Interviewer: The target is a bacterial PUA domain-containing protein: MPKKGLAARERWIAFGTKPKGRISVDDGAKEALLNGKSLLSVGITVLEGNFETGDIVSVIDRESSEFARGKAGLSSKQLDKVKGSRYDKEIIHRDNIVIL

The starting nanobody, numbered sequentially like the target, is: QVQLVESGGGLVQPGGSLRLSCAASGFTFRLYVMGWFRQDPGKEREFVAALSIIRGITAYADSVKGRFTISRDNAKNTLYLQMNNPKPEDTAVYYCARLRRVRIMLEPGEYNYWGQGTQVTVSS

Predicted structure:
């Protein structure tokens, strides 16, 4: 079946611009995202690229495969300070994640 | 390394039953959409069934709906295809495969790992 049913915002996140960075996540974070949850800082393992809040980033699994894209809620500099640790705000809100 | 190993194939009478298994290793099995495909000599691989991780959705080729059931056991890292009431046209090599991405599970080109296949022959 072809891809269908994506809203215009989701199409823009997935295909409308080149991702500005890559966020690698562990299996727990991948499972959470696949179940419709937001990306939290504790599940992030590697951060690549320079991006600002609002930029589109790739989300990468432990096999180095892009499985999602999302709109970053923090800049790369802010995220570098909190990745892998608890942080009270989601890194990418669930409404801004598209599973590929 | 990712490995998929099918078993359970063989000769079966029309109207009987057969269960295929696919033992998976080298990856976190529960996080991947899995599918079954089949192939006649000289033909392209044909979609049979897939089991999505999103919403627990199953998909079946029209030719097998109501007769075949896909399932998985995440504790055993094993995918199953229960083949009830097989017909001679179900004769084929059956392949287990792992989907590259989640959204397009009917296309063989979207699967990046494949098993070696197991032959199912339905006598006429």
């Amino acid at each position: 079946m072809p891809k269908k049913g994506l809203a215009a915002r989701e199409r823009w996140i997935a295909f409308g611009t080149k991702p500005k960075g890559r966020i690698s996540v562990d299996d727990g974070a991948k499972e959470a995202l696949l179940n419709g949850k937001s990306l939290l800082s504790v599940g992030i393992t590697v951060l690549e690229g320079n991006f600002e809040t609002g930029d589109i980033v790739s989300v990468i699994d432990r096999e180095s495969s892009e499985f999602a894209r999302g709109k970053a809620g923090l800049s790369s500099k802010q995220l570098d300070k909190v990745k892998g640790s608890r942080y009270d705000k989601e890194i990418i809100h669930r409404d801004n994640i598209v599973i590929l | 390394q990712v490995q998929l190993v099918e078993s359970g194939g063989g000769l079966v009478q029309p109207g009987g039953s057969l269960r295929l298994s696919c033992a998976a290793s080298g990856f976190t099995f529960r996080l991947y959409v899995m599918g079954w495909f089949r192939q006649d000599p000289g033909k392209e691989r044909e979609f049979v069934a897939a089991l999505s991780i999103i919403r627990g959705i199953t998909a079946y080729a029209d030719s097998v709906k109501g007769r075949f059931t896909i399932s998985r056991d995440n504790a055993k890292n094993t995918l199953y295809l229960q083949m009830n009431n097989p017909k001679p046209e179900d004769t084929a090599v059956y392949y287990c495969a792992r989907l590259r991405r989640v959204r397009i599970m009917l296309e063989p080109g979207e699967y990046n790992y494949w098993g070696q296949g197991t032959q199912v022959t339905v006598s006429s």

Designer: Every structure and binding effect here comes from computer prediction, not laboratory measurement.

Interviewer: The first round makes Leu31Thr and Ile104Leu in the nanobody. Leu31 rests against target Asp27 and Glu31, and Ile104 against target Lys3. Are these substitutions favourable?

Designer: No, they are predicted to be strongly unfavourable, and no reliable complex emerges. Threonine may be too short and polar to replace Leu31, though either substitution could be responsible.

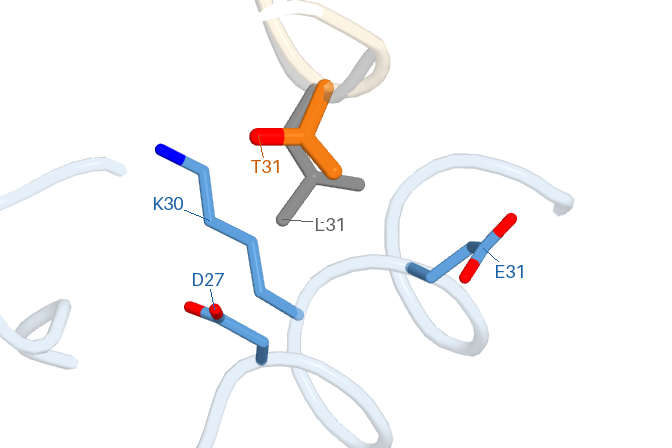
Leu31Thr overlaid on the baseline pose near target Asp27, Lys30 and Glu31, with the old side chain gray, the new orange and target residues blue. The close-ups each come from a single predicted structure, whose polar contacts are dashed; the text goes by what most predictions agree on, which may be fewer bonds.

Interviewer: Next come Tyr32Pro and Ile54Leu. Tyr32 hydrogen-bonds to target Lys30, Asp61 and Glu63, while Ile54 grazes target Leu34. Is the pair deleterious?

Designer: Yes, severely so in the prediction, which cannot place the nanobody with confidence. Proline lacks tyrosine's hydroxyl and constrains the backbone, making it the likelier cause.

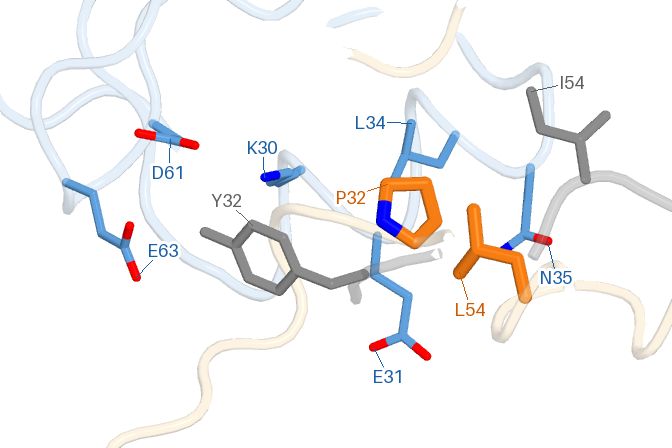
Tyr32Pro and Ile54Leu overlaid on the baseline pose near target Lys30, Leu34, Asp61 and Glu63.

Interviewer: Arg55Lys and Gly109Ala replace residues with no stable target contact. Do they leave binding unchanged?

Designer: No, predicted binding goes up, and this becomes the baseline. Neither new residue engages the target, but the nanobody's Arg103 gains packing on target Ile99 and a backbone hydrogen bond with Leu100. Any influence seems indirect.

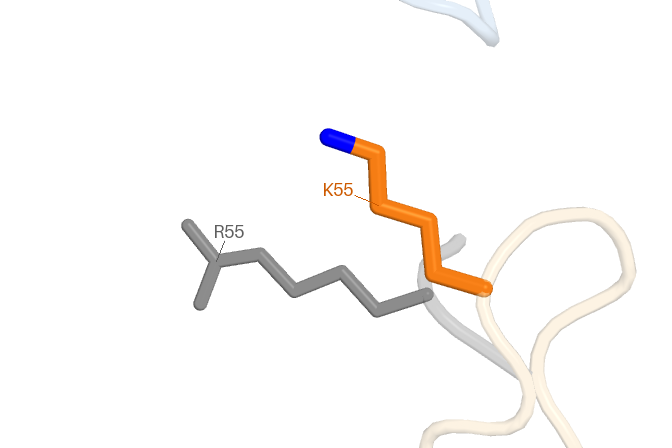
Arg55Lys, with no target residue close enough to draw.

Interviewer: Consider Arg98Glu, Arg103Met and Leu106Ile. Arg98 forms a salt bridge with target Glu63, Arg103 meets target Leu6, Ile99 and Leu100, and Leu106 has no steady partner. Is this favourable?

Designer: No, it is modelled as far worse, without a dependable pose. Glutamate at 98 would face another negative charge, a plausible cause that the accompanying substitutions leave unproven.

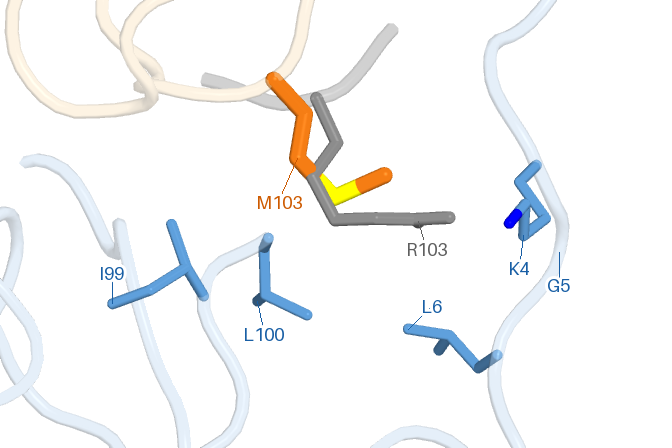
Arg103Met overlaid on the baseline pose near target Leu6, Ile99 and Leu100.

Interviewer: What about Tyr32Leu, Ile53Tyr and Ile54Asp? Tyr32 now hydrogen-bonds to target Glu63, Ile53 leans on target Leu34, and Ile54 brushes it. Are they deleterious?

Designer: Yes, predicted binding falls steeply and the placement is uncertain. Losing the hydroxyl at 32, adding bulk at 53 or putting a charge beside a leucine could each contribute.

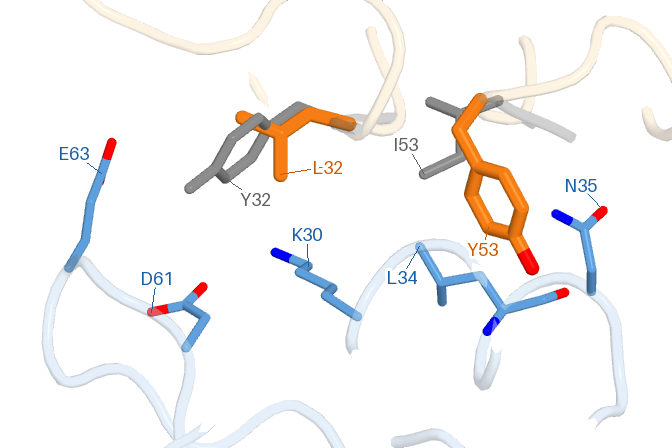
Ile53Tyr and Tyr32Leu overlaid on the baseline pose near target Leu34 and Glu63.

Interviewer: Ser52, in CDR2, makes no lasting target contact. Does Ser52Asn leave binding unchanged?

Designer: No, computed binding rises, so Asn52 joins the baseline. It makes no steady contact either, yet the nanobody's Leu31 gains target Lys30 and Leu34, Ile54 gains target Glu31, and Ile53 lets go of target Leu34. Asparagine may adjust how the loops sit.

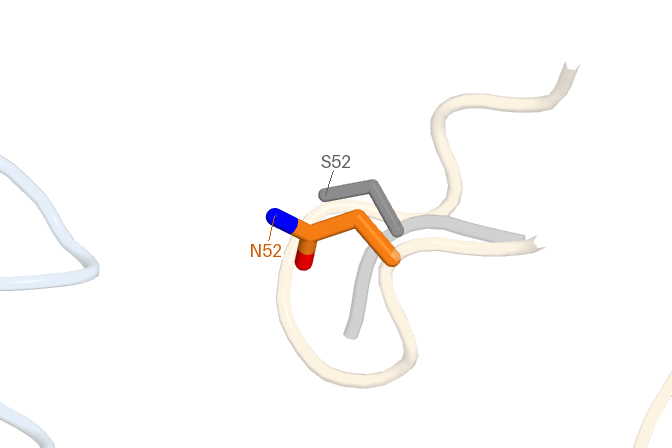
Ser52Asn, with no target residue within drawing range.

Interviewer: Leu106 in this baseline lies against target Met1. Is Leu106Gly favourable?

Designer: It is predicted to be about neutral, so the baseline stays. Glycine hardly reaches Met1, and the nanobody's Leu31 loses target Leu34. Both contacts appear dispensable.

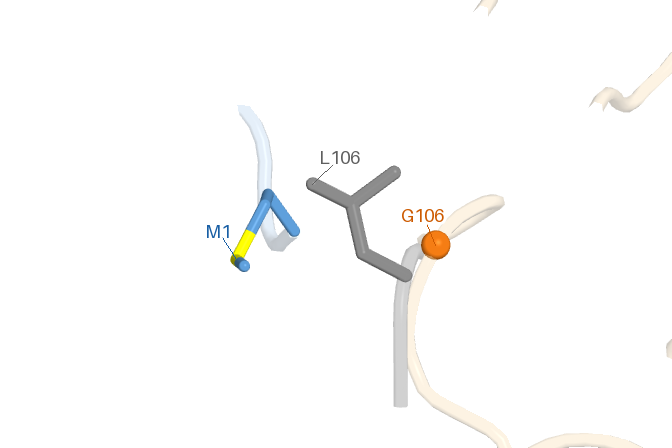
Leu106Gly beside target Met1.

Interviewer: Now Leu106Gly comes with Arg103Leu. Leu106 touches target Met1, while Arg103 packs against target Leu100 and shares a backbone hydrogen bond with it. Is the combination deleterious?

Designer: Yes, it is predicted to bind worse. Leu103 keeps the packing but loses the hydrogen bond, Gly106 has no steady contact, and the nanobody's Val102 leaves target Leu34. Since Leu106Gly alone is neutral, Arg103Leu probably accounts for the decline, perhaps by shifting CDR3.

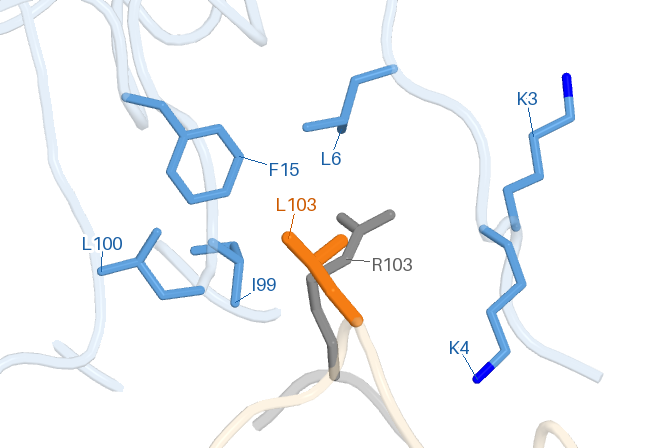
Arg103Leu near target Lys4, Leu6, Ile99 and Leu100.

Interviewer: Take Met34Leu, Lys55Arg and Leu106Gly. The nanobody's Met34 has no steady partner, Lys55 skims target Leu34, and Leu106 rests on target Met1. Is binding unchanged?

Designer: No, it goes up in the prediction, and all three enter the baseline. Arg55 hydrogen-bonds to the backbone of target Leu34 and packs against Asn35, while the other new residues make no stable contact. Arginine's new contacts may explain the gain, though Met34Leu could contribute.

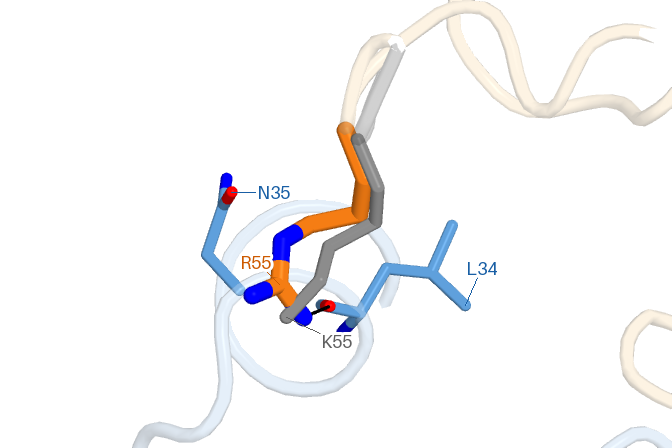
Lys55Arg beside target Leu34 and Asn35.

Interviewer: Then come Arg55Lys and Ile57Leu. Arg55 holds target Leu34 and Asn35, and Ile57 has no regular contact. Is this favourable?

Designer: No, the prediction is unfavourable. Lys55 only brushes those residues, Leu57 adds no contact, and the nanobody's Val102 loses target Leu34. The missing hydrogen bond may matter. Arginine lacked it when this swap was made earlier, which could explain the different outcome.

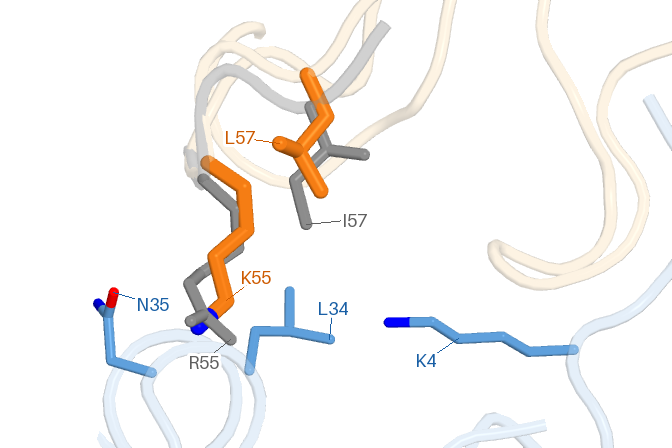
Arg55Lys and Ile57Leu near target Lys4, Leu34 and Asn35.

Interviewer: Ile54 currently packs against target Glu31 and Leu34. Is Ile54Gln deleterious?

Designer: Yes, the predicted loss is large. Glutamine keeps touching Glu31 and even hydrogen-bonds to it, but both it and the nanobody's Val102 lose target Leu34. A new polar bond apparently cannot make up for that hydrophobic packing.

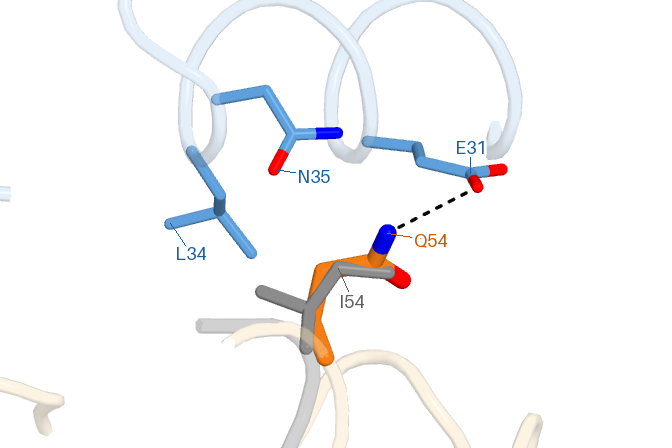
Ile54Gln beside target Glu31, Leu34 and Asn35.

Interviewer: Next are Leu31Val and Ile104Thr. Leu31 sits against target Asp27, Lys30 and Glu31, while Ile104 just grazes target Leu100. Do they leave binding unchanged?

Designer: No, modelled binding drops sharply, with no trustworthy pose. Valine is hydrophobic but shorter, so leucine's reach may matter, although position 104 changes too.

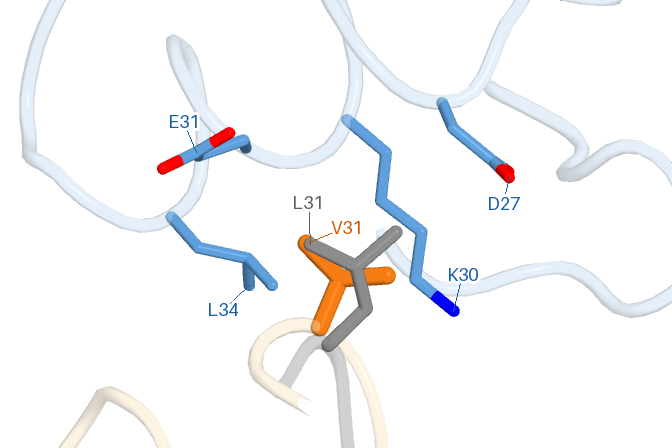
Leu31Val near target Asp27, Lys30 and Glu31.

Interviewer: And Leu31His with Ile54Val? Leu31 has those same partners, and Ile54 covers target Glu31 and Leu34. Is that favourable?

Designer: No, it is predicted to be much worse, and the complex is unresolved. A polar ring at 31 and a smaller side chain at 54 could both spoil the packing on the target's helix.

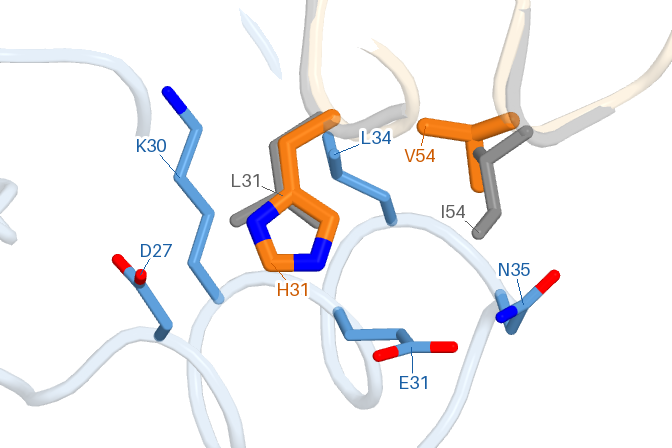
Leu31His and Ile54Val overlaid on the baseline pose near target Asp27, Glu31 and Leu34.

Interviewer: This round pairs Ile54Leu with Tyr113Lys. Ile54 touches target Glu31 and Leu34, and Tyr113 hardly meets target Glu63. Is it deleterious?

Designer: No, it is predicted to be advantageous, and both join the baseline. Leu54 keeps its predecessor's contacts and adds target Asn35, while Lys113 has no steady partner. Leucine's shape may fit better, or lysine's charge may suit the nearby acidic residues. This also points to proline in the earlier Tyr32Pro pairing.

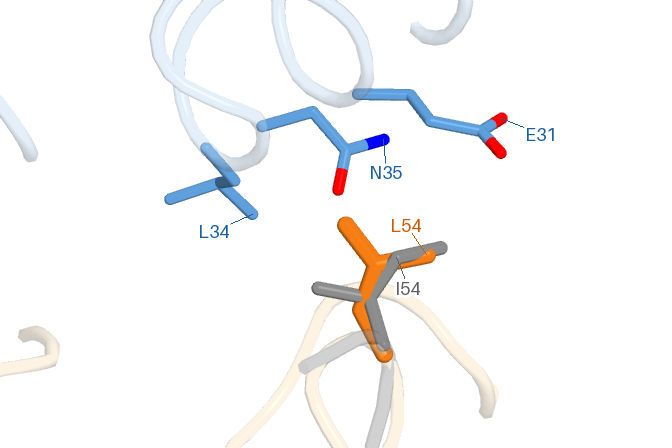
Ile54Leu beside target Glu31, Leu34 and Asn35.

Interviewer: Arg55 engages target Leu34 and Asn35, and Arg98 pairs with target Glu63. Do Arg55Val and Arg98Asp leave binding unchanged?

Designer: No, expected binding goes far down, and no convincing pose remains. Valine's side chain cannot hydrogen-bond, and aspartate would probably repel Glu63. Their shares cannot be separated.

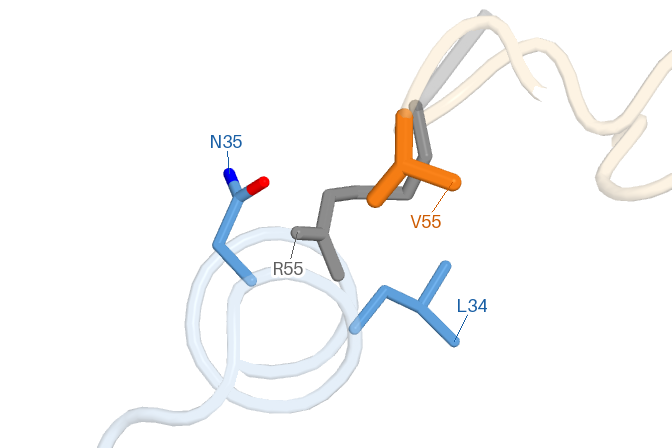
Arg55Val overlaid on the baseline pose near target Leu34 and Asn35.

Interviewer: Now Arg55Phe, Arg101Met and Val102Ile. Arg55 has the same partners. Arg101 forms a salt bridge with target Glu66 and touches Leu100, close to the target's like-charged Arg69. Val102 packs against target Leu34 and Ile99 and bonds backbone to backbone with Leu100. Is this favourable?

Designer: No, the prediction is heavily unfavourable and gives no reliable arrangement. Losing the arginines' polar bonds may outweigh any relief of repulsion from Arg69, and isoleucine could crowd position 102.

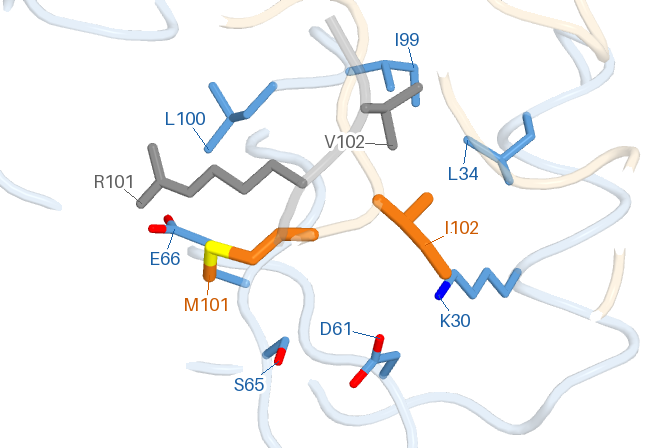
Val102Ile and Arg101Met near target Leu34, Glu66, Ile99 and Leu100.

Interviewer: Consider Leu54Val, Ile57Arg and Met105Leu. Leu54 spans target Glu31, Leu34 and Asn35, while the others lack stable contacts. Are these deleterious?

Designer: Yes, markedly so in the prediction. Val54 reaches only target Leu34, and Arg57 and Leu105 find no partner. In CDR3, Val102 loses target Leu34, Arg103 loses its backbone bond to target Leu100, and Arg101 moves away from target Arg69. Valine's shorter reach is a plausible contributor.

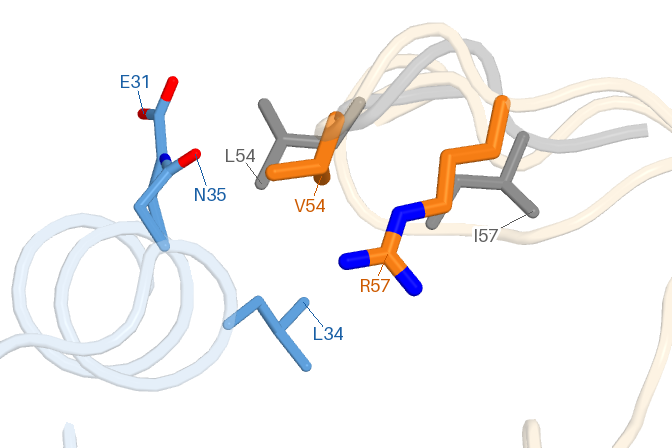
Leu54Val and Ile57Arg near target Glu31, Leu34 and Asn35.

Interviewer: Arg103 hydrogen-bonds to the backbones of target Lys4 and Leu100 and packs against Leu6, Ile99 and Leu100. Does Arg103Ile leave binding unchanged?

Designer: No, computed binding falls a long way. Isoleucine retains Ile99 and Leu100, including the backbone bond, but loses Lys4 and Leu6, and the nanobody's Arg101 shifts from target Arg69. Arginine's length and polar tip seem necessary to reach the target's N-terminal loop.

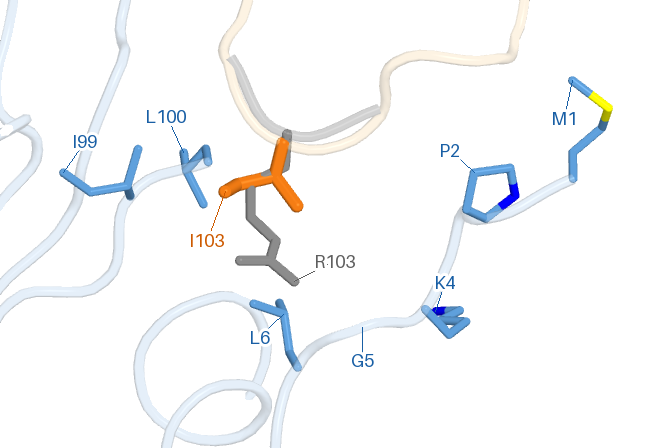
Arg103Ile near target Lys4, Leu6, Ile99 and Leu100.

Interviewer: Tyr32 hydrogen-bonds to target Glu63. Is Tyr32Asp favourable?

Designer: No, it is predicted to be very unfavourable, with no credible pose. Aspartate removes the ring and hydroxyl and brings negative charge toward target Asp61 and Glu63. Like proline and leucine, it probably cannot supply tyrosine's hydrogen bond.

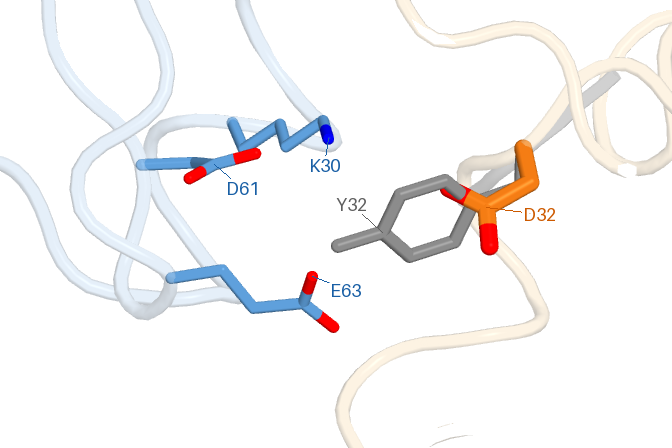
Tyr32Asp overlaid on the baseline pose near target Lys30, Asp61 and Glu63.

Interviewer: Which design comes out best overall?

Designer: The baseline carrying Met34Leu, Ser52Asn, Ile54Leu, Leu106Gly, Gly109Ala and Tyr113Lys, with Arg55 restored. It has a confident modelled interface and is predicted to bind far better than the start: QVQLVESGGGLVQPGGSLRLSCAASGFTFRLYVLGWFRQDPGKEREFVAALNILRGITAYADSVKGRFTISRDNAKNTLYLQMNNPKPEDTAVYYCARLRRVRIMGEPAEYNKWGQGTQVTVSS

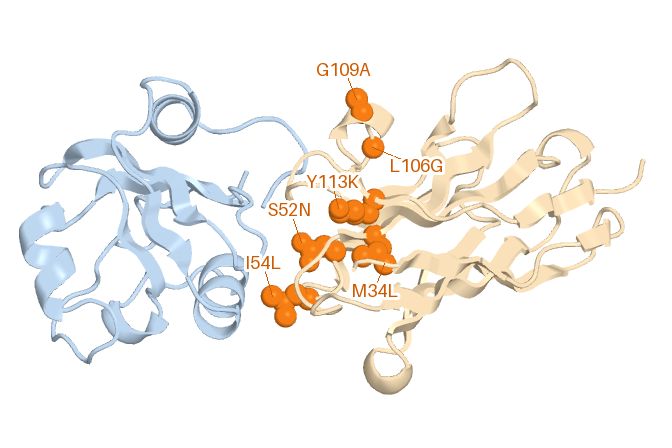
The final complex, target pale blue and nanobody pale orange, with side chains that differ from the start as orange spheres.

Interviewer: What does this target want from a binder?

Designer: Along the target's helix from Asp27 to Asn35, the predictions favour leucines at nanobody positions 31 and 54, with Arg55 bonding to the backbone of target Leu34. Asn52 appears to help indirectly. The nanobody's Thr28 and Arg30 bond to target Asp27 and Glu31, though neither is varied.

The target's acidic loop suits donors and positive charges: the nanobody's Tyr32 and Arg98 for Glu63, and Arg101 for Glu66. At the target's C-terminal end, the predictions favour Val102 and Arg103 packing on Ile99 and pairing with the backbone of Leu100, with that arginine reaching on to target Lys4 and Leu6.

They argue against acidic residues at nanobody positions 32 and 98, shorter or polar side chains at 31 and 54, and purely hydrophobic replacements for Arg103. The evidence is firmest at 32, 54 and 103, where single substitutions isolate the effect.